User: The target is a rhodanese-like domain-containing protein from a Saprospiraceae bacterium, possibly just one domain of it, and the binder is a nanobody.

Target sequence: MKIFNPTVISFLLLSFFACNQASNAQEFVKDVATQLKKEPGTIVDVRTSEEWNSGHHTKAIHADWLSDDFRKKAATWDKNKTYYLHCAAGGRSSDAVEYMKKNGFKKVYNLGGYDGIKNLK

Starting nanobody: QVQLVESGGGLVQVGGSLRLSCVVSGSIGRLYIIGWYRQAPGKRREMVADIFADGVGFYAGSVKGRFTISRDNAKKTSYLQMNNVKPEDTGVYYCRLLSRDIYWGQGTQVTVSS

The predicted pose of the binder on its target:
């Protein structure tokens, strides 16, 4: 006489209570080439000097977000012009975009990381 | 490996004061931004204050003039002095370190009671 355990159908109730713990995550420009053609602007590389010296986009200007370099340079920029910020992976440029918006810059966009823009022409 | 440990959270009455601390451990370069974010129930996590390596602070408008961020680079510690707290300051406060990478602490609860 075989003893059968009752088969319990496990209802996996997937609760999509994903706590939205995202910081003020910015969306990156999705099609950089098209956006730059539609709205020309200044490309700003906010990486460290070491990263910049290892290679940077020829049309970019440098303003290191982690040092006082960015804040000193940005104080001289025209707040009505268009700026496109990038870093290595998008974290530093996200902060710098937020800073510029809070300081009255009108048109500031995040390009994300260098690898996505290094060959842009 | 970089770790952030917050302390100093708790219950505080409206108009009172509280000081949060964040200690950075592990190997990190000299240039980093460290600061505080908070999340109220049902809200998105929001920036409260950041402080640059040179000691310049940057604040959310809702806390400017009431909160003060500071840092001790030798101790790798950031402080958030919360004065004249309001019910809307209630939430979990997270330390964030930004270098080439982003690091988060575990959070500390601040509850403002009326």
């Amino acid at each position: 006489m075989k003893i059968f355990n009752p088969t319990v159908i496990s209802f996996l109730l997937l609760s999509f209570f994903a706590c939205n713990q995202a910081s003020n995550a910015q969306e990156f420009v999705k099609d950089v080439a098209t956006q730059l053609k539609k709205e020309p602007g200044t490309i700003v590389d906010v990486r460290t000097s070491e990263e910049w010296n290892s290679g940077h986009h020829t049309k970019a200007i440098h303003a290191d977000w982690l040092s006082d370099d960015f804040r000193k340079k940005a104080a001289t920029w025209d707040k009505n012009k268009t700026y496109y910020l990038h870093c290595a992976a998008g974290g530093r440029s996200s902060d710098a975009v937020e800073y510029m918006k809070k300081n009255g810059f009108k048109k500031v966009y995040n390009l994300g990381g260098y690898d996505g823009i290094k060959n842009l022409k | 490996q970089v770790q952030l440990v917050e302390s100093g959270g708790g219950l505080v009455q409206v108009g009172g004061s509280l000081r949060l601390s964040c200690v950075v451990s592990g190997s990190i370069g000299r240039l980093y931004i460290i600061g505080w974010y908070r999340q109220a129930p049902g809200k998105r996590r929001e920036m409260v204050a950041d402080i640059f390596a040179d000691g310049v602070g940057f604040y959310a408008g809702s806390v400017k003039g009431r909160f003060t961020i500071s840092r001790d680079n030798a101790k790798k510690t950031s402080y958030l002095q919360m004065n004249n707290v309001k019910p809307e300051d209630t939430g979990v406060y997270y330390c964030r370190l930004l270098s080439r990478d982003i690091y988060w602490g575990q959070g500390t609860q601040v509850t403002v009671s009326s």

Where is the site?

Advisor: It spans the target's helical residues Glu51, Asp68, Arg71, Gly91, Arg92, Asp95, Tyr99 and Lys102, and loop residues Ser23, Thr48, Trp65, Leu66 and Ser67. Numbering is sequential along each chain, with no antibody scheme. All structures and binding changes here are computed predictions, not measurements. Each step is compared with the parent sequence, the best design so far.

User: What does the binder substitution Asp54Tyr, in CDR2, do?

Advisor: It underperforms in silico. Asp54 forms a salt bridge with the target's Arg71, despite lying near the similarly charged Asp68. The tyrosine variant cannot be placed reliably, so its contacts are unknown, but losing that bridge may cost more than removing the repulsion gains.

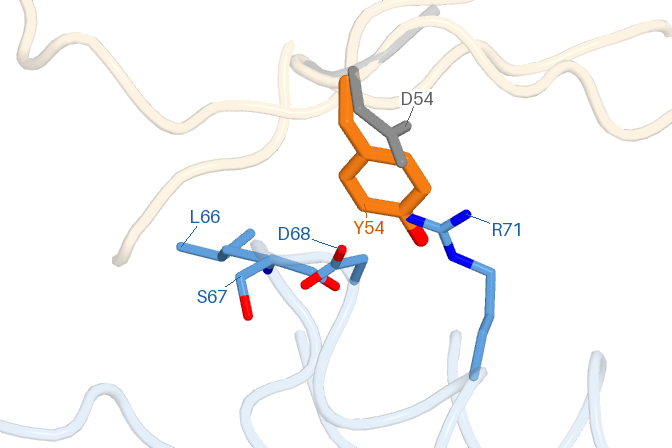
Asp54Tyr overlaid on the parent's pose near target Asp68 and Arg71, with the old side chain gray, the new one orange and target residues blue. Throughout, dashed lines are the polar contacts of just the one model drawn; the description keeps to bonds found in a majority of the models.

User: And Leu98Val, in CDR3?

Advisor: This ranks higher and becomes the parent sequence. Leucine rests against the target's Arg92 and Asp95, while the shorter valine only grazes them and Leu66. The binder's Ile102 now reaches target Gly91, and its Arg100 loses an unfavorable approach to target Arg92. Less bulk probably lets the loop settle better.

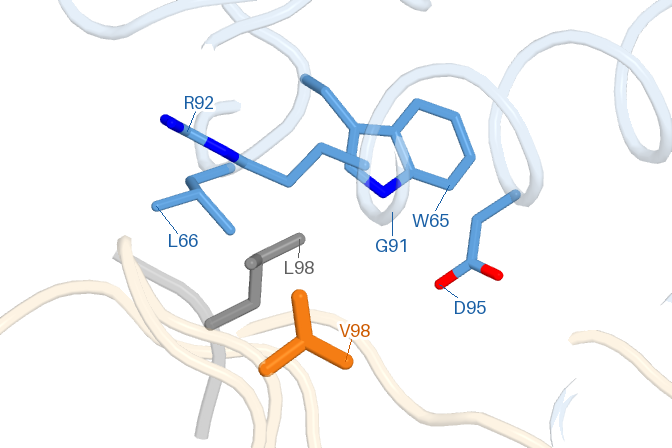
Leu98Val with target Leu66, Gly91, Arg92 and Asp95.

User: What about Val98Ile?

Advisor: It ranks far lower. Isoleucine presses against target Arg92, the binder repositions, and its Ile102 loses Gly91. Both larger side chains trail valine, suggesting that room here is limited.

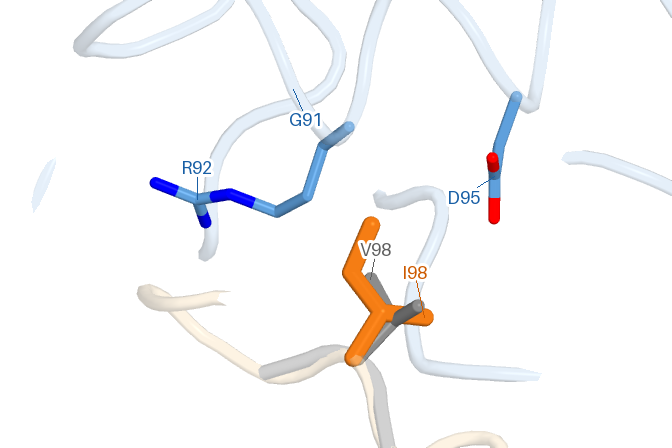
Val98Ile near target Gly91, Arg92 and Asp95, with the old binder overlaid on the new pose.

User: How does Arg100Tyr, also in CDR3, fare?

Advisor: By the model, it is much less likely to bind. Arginine lies against the target's Glu51 and forms a salt bridge with it. Tyrosine keeps the contact without the charge pairing, and the binder moves. The lost bridge, the rigid ring or both could be responsible.

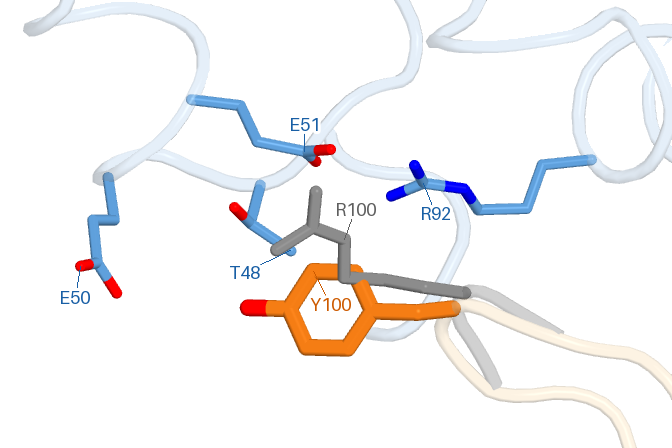
Arg100Tyr near target Glu51 and Arg92, with the old binder overlaid on the new pose.

User: What happens with Ile28Val, in CDR1?

Advisor: The ranking is essentially unchanged, so Ile28 stays. Neither side chain makes a consistent contact with the target, which fits the result, although the binder sits somewhat differently.

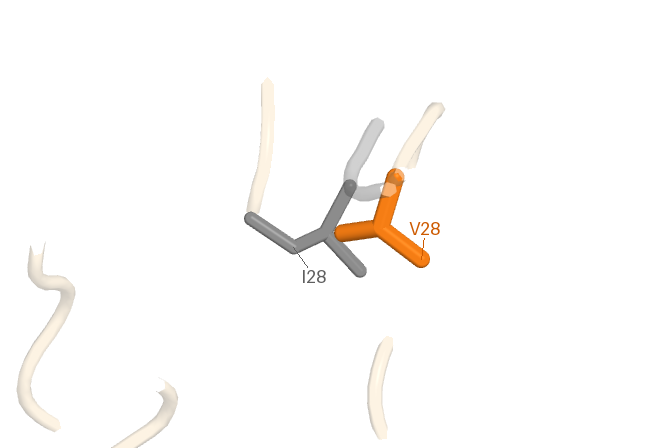
Ile28Val, with no target residue near enough to draw.

User: And Phe52Ile, in CDR2?

Advisor: That underperforms badly in silico. Phenylalanine lies against the target's Trp65 and Arg71, partners that suit an aromatic face. No dependable pose emerges with isoleucine, which suggests that hydrophobicity without the ring is not enough.

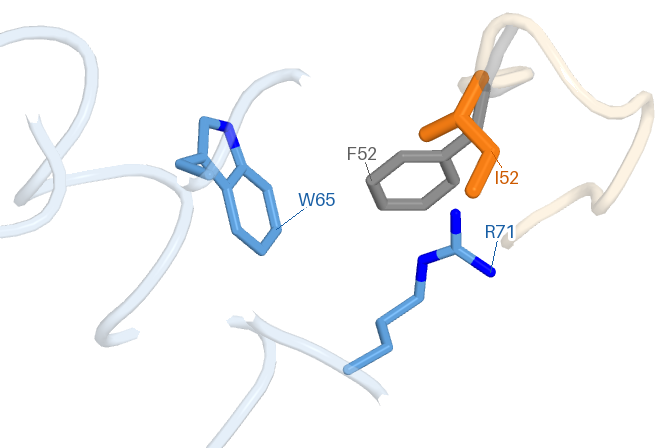
Phe52Ile overlaid on the parent's pose beside target Trp65 and Arg71.

User: What does Ile33Ala do in CDR1?

Advisor: The variant ranks much lower. Ile33 nestles against the target's hydrophobic Trp65 and Leu66. Alanine's methyl group probably cannot fill that space, though the variant's placement is too uncertain to show it.

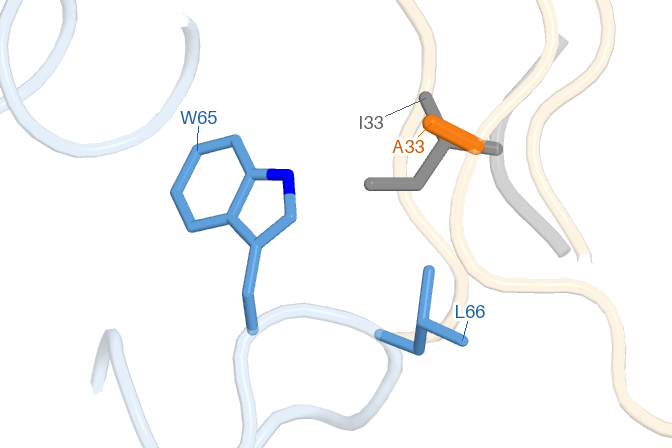
Ile33Ala overlaid on the parent's pose beside target Trp65 and Leu66.

User: How about Arg100Ile?

Advisor: It ranks about level with the parent sequence, which keeps Arg100. The salt bridge to target Glu51 disappears, and isoleucine merely brushes Glu51, Leu66 and Arg92 from an altered pose. The bridge therefore looks dispensable, and tyrosine's trouble may owe more to its shape.

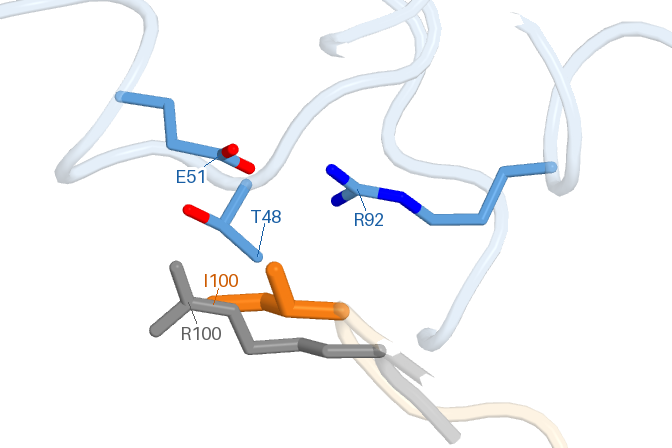
Arg100Ile with target Thr48, Glu51 and Arg92.

User: And Val56Asp, in CDR2?

Advisor: The model sees no real difference, and Val56 stays. Valine's nonpolar contact with target Arg71 gives way to a salt bridge. Perhaps the new attraction just offsets the lost packing and the cost of stripping water from a charged group.

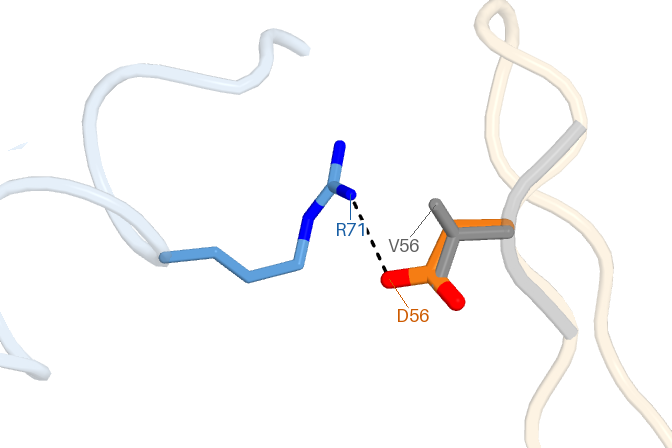
Val56Asp beside target Arg71.

User: What is the result of Phe52Gln?

Advisor: Binding is far less likely, by the model, and no trustworthy pose is found. Polar, flexible glutamine presumably cannot reproduce the ring's broad contact with target Trp65 and Arg71 any more than isoleucine can.

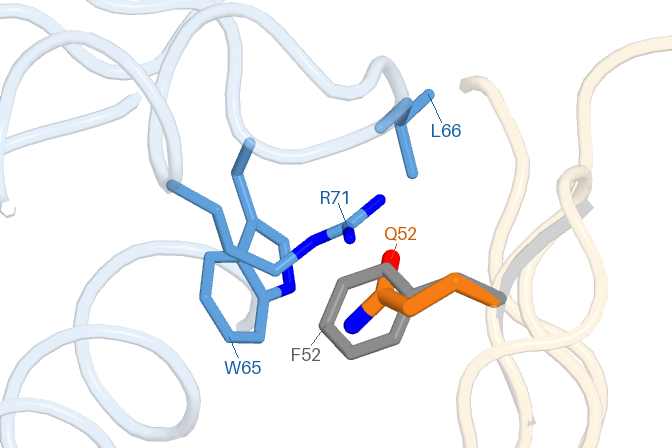
Phe52Gln overlaid on the parent's pose near target Trp65, Leu66 and Arg71.

User: What about Arg96Tyr, in CDR3?

Advisor: It ranks far below the parent sequence. Arg96 forms a salt bridge with target Asp95, which also lies near the binder's Asp50. Neutral tyrosine may leave those acids facing each other uncompensated, but the variant has no reliable pose to confirm this.

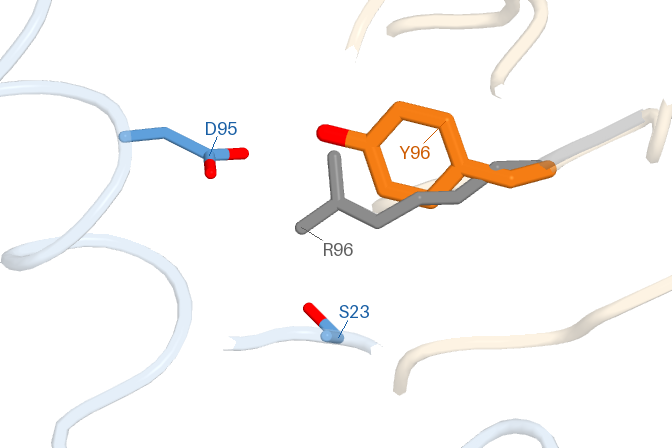
Arg96Tyr overlaid on the parent's pose near target Ser23 and Asp95.

User: And Ile33Lys?

Advisor: This underperforms by a wide margin in silico, and its placement is unresolved. Lysine brings a charge to where isoleucine meets the target's Trp65 and Leu66. Together with alanine, it suggests that this spot needs both bulk and nonpolar character.

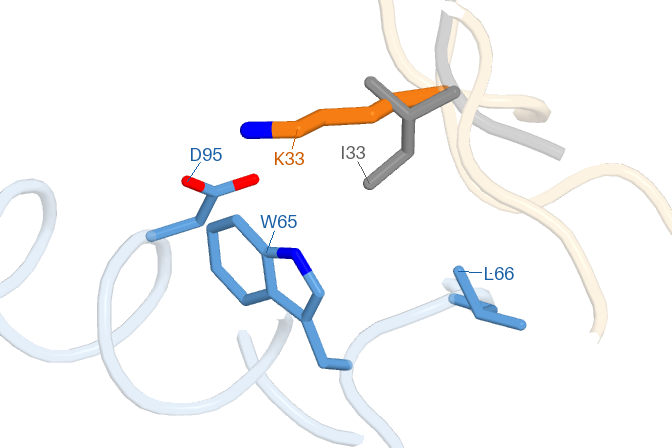
Ile33Lys overlaid on the parent's pose near target Trp65, Leu66 and Asp95.

User: How does Phe58Leu, in CDR2, do?

Advisor: It outperforms in silico and joins Val98 in the parent sequence. Phenylalanine contacts the target's Tyr99 and Lys102, whereas leucine keeps only Tyr99. A smaller hydrophobic side chain may fit this helix more comfortably, though the contacts alone do not explain the gain.

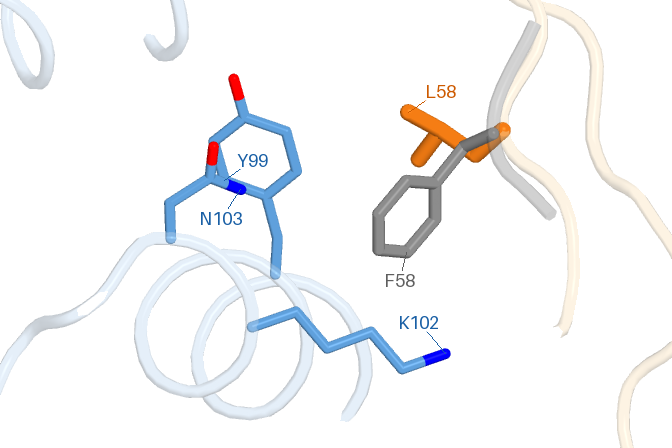
Phe58Leu with target Tyr99 and Lys102.

User: What does Phe52Ile do with Leu58 in place?

Advisor: Again it ranks far lower. This time there is a pose to read: isoleucine meets target Asp68 in place of Trp65 and Arg71, and the binder's Val56 also loses Arg71. The ring seems to support its neighbor's contact as well as its own.

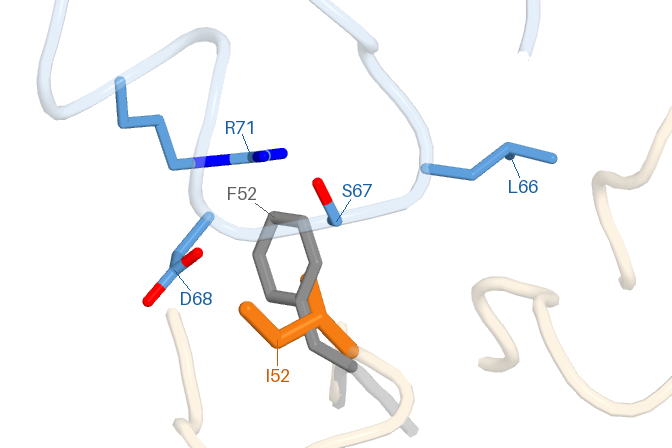
Phe52Ile near target Asp68 and Arg71, with the old binder overlaid on the new pose.

User: And Leu31Tyr, in CDR1?

Advisor: The model makes it much less likely to bind. Leucine skims the target's Leu66 and Ser67, while tyrosine leans on Ser67 and the binder is displaced. The larger ring may crowd this target loop.

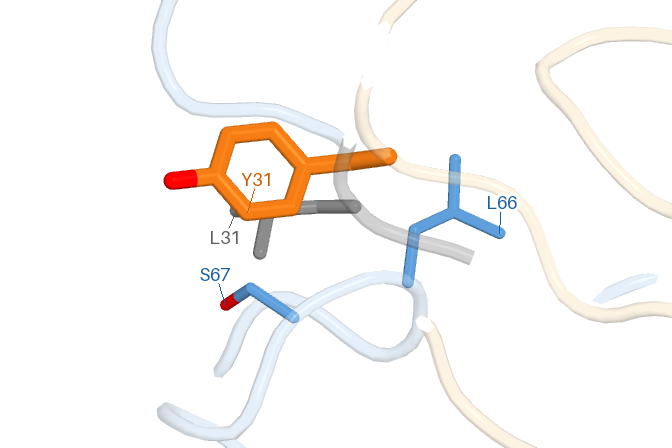
Leu31Tyr with target Leu66 and Ser67.

User: What about Ser99Phe, in CDR3?

Advisor: It ranks lower. The binder's serine lightly touches target Leu66 and Arg92. Phenylalanine makes firmer contact with Leu66, but the binder changes position, so that hydrophobic pairing probably comes at the expense of the overall fit.

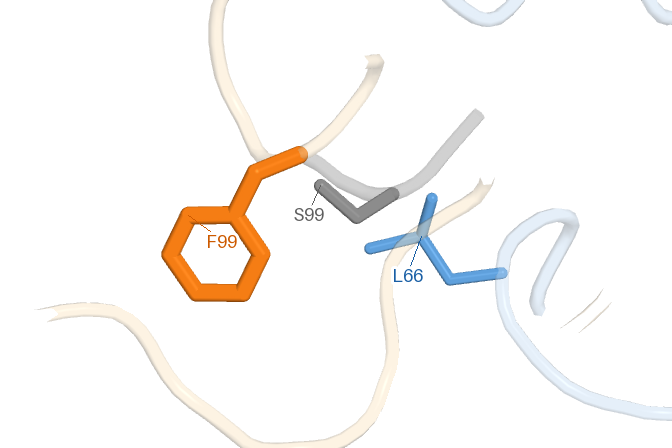
Ser99Phe beside target Leu66.

User: Where does that leave the design?

Advisor: The best design carries Phe58Leu/Leu98Val. It ranks far higher than the starting nanobody, and its predicted interface is confident.

Final sequence: QVQLVESGGGLVQVGGSLRLSCVVSGSIGRLYIIGWYRQAPGKRREMVADIFADGVGLYAGSVKGRFTISRDNAKKTSYLQMNNVKPEDTGVYYCRLVSRDIYWGQGTQVTVSS

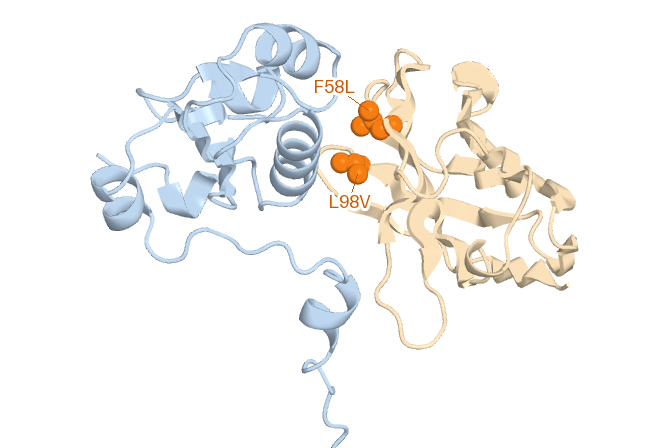
The whole final complex, with the target pale blue, the binder pale orange and the side chains that differ from the start as orange spheres.

User: What does this target want from a binder?

Advisor: The predictions favor a hydrophobic core, with the binder's Ile33 against target Trp65 and Leu66, and an aromatic ring at binder position 52 against Trp65 and Arg71. Around it, they favor the binder's Asp54 paired with Arg71 and its Arg96 paired with Asp95.

Modest nonpolar side chains do best at two other binder positions: leucine at 58 against target Tyr99, and valine at 98, which appears to let Ile102 reach target Gly91. There is some latitude elsewhere, as position 56 accepts valine or aspartate, 100 arginine or isoleucine, and 28 isoleucine or valine.

The predictions disfavor shrinking or charging binder position 33, removing the ring at 52, enlarging Val98, and putting tyrosine at 31, 54, 96 or 100 or phenylalanine at 99. In these models, a side chain that preserves the overall fit tends to do better than one that simply touches more of the target.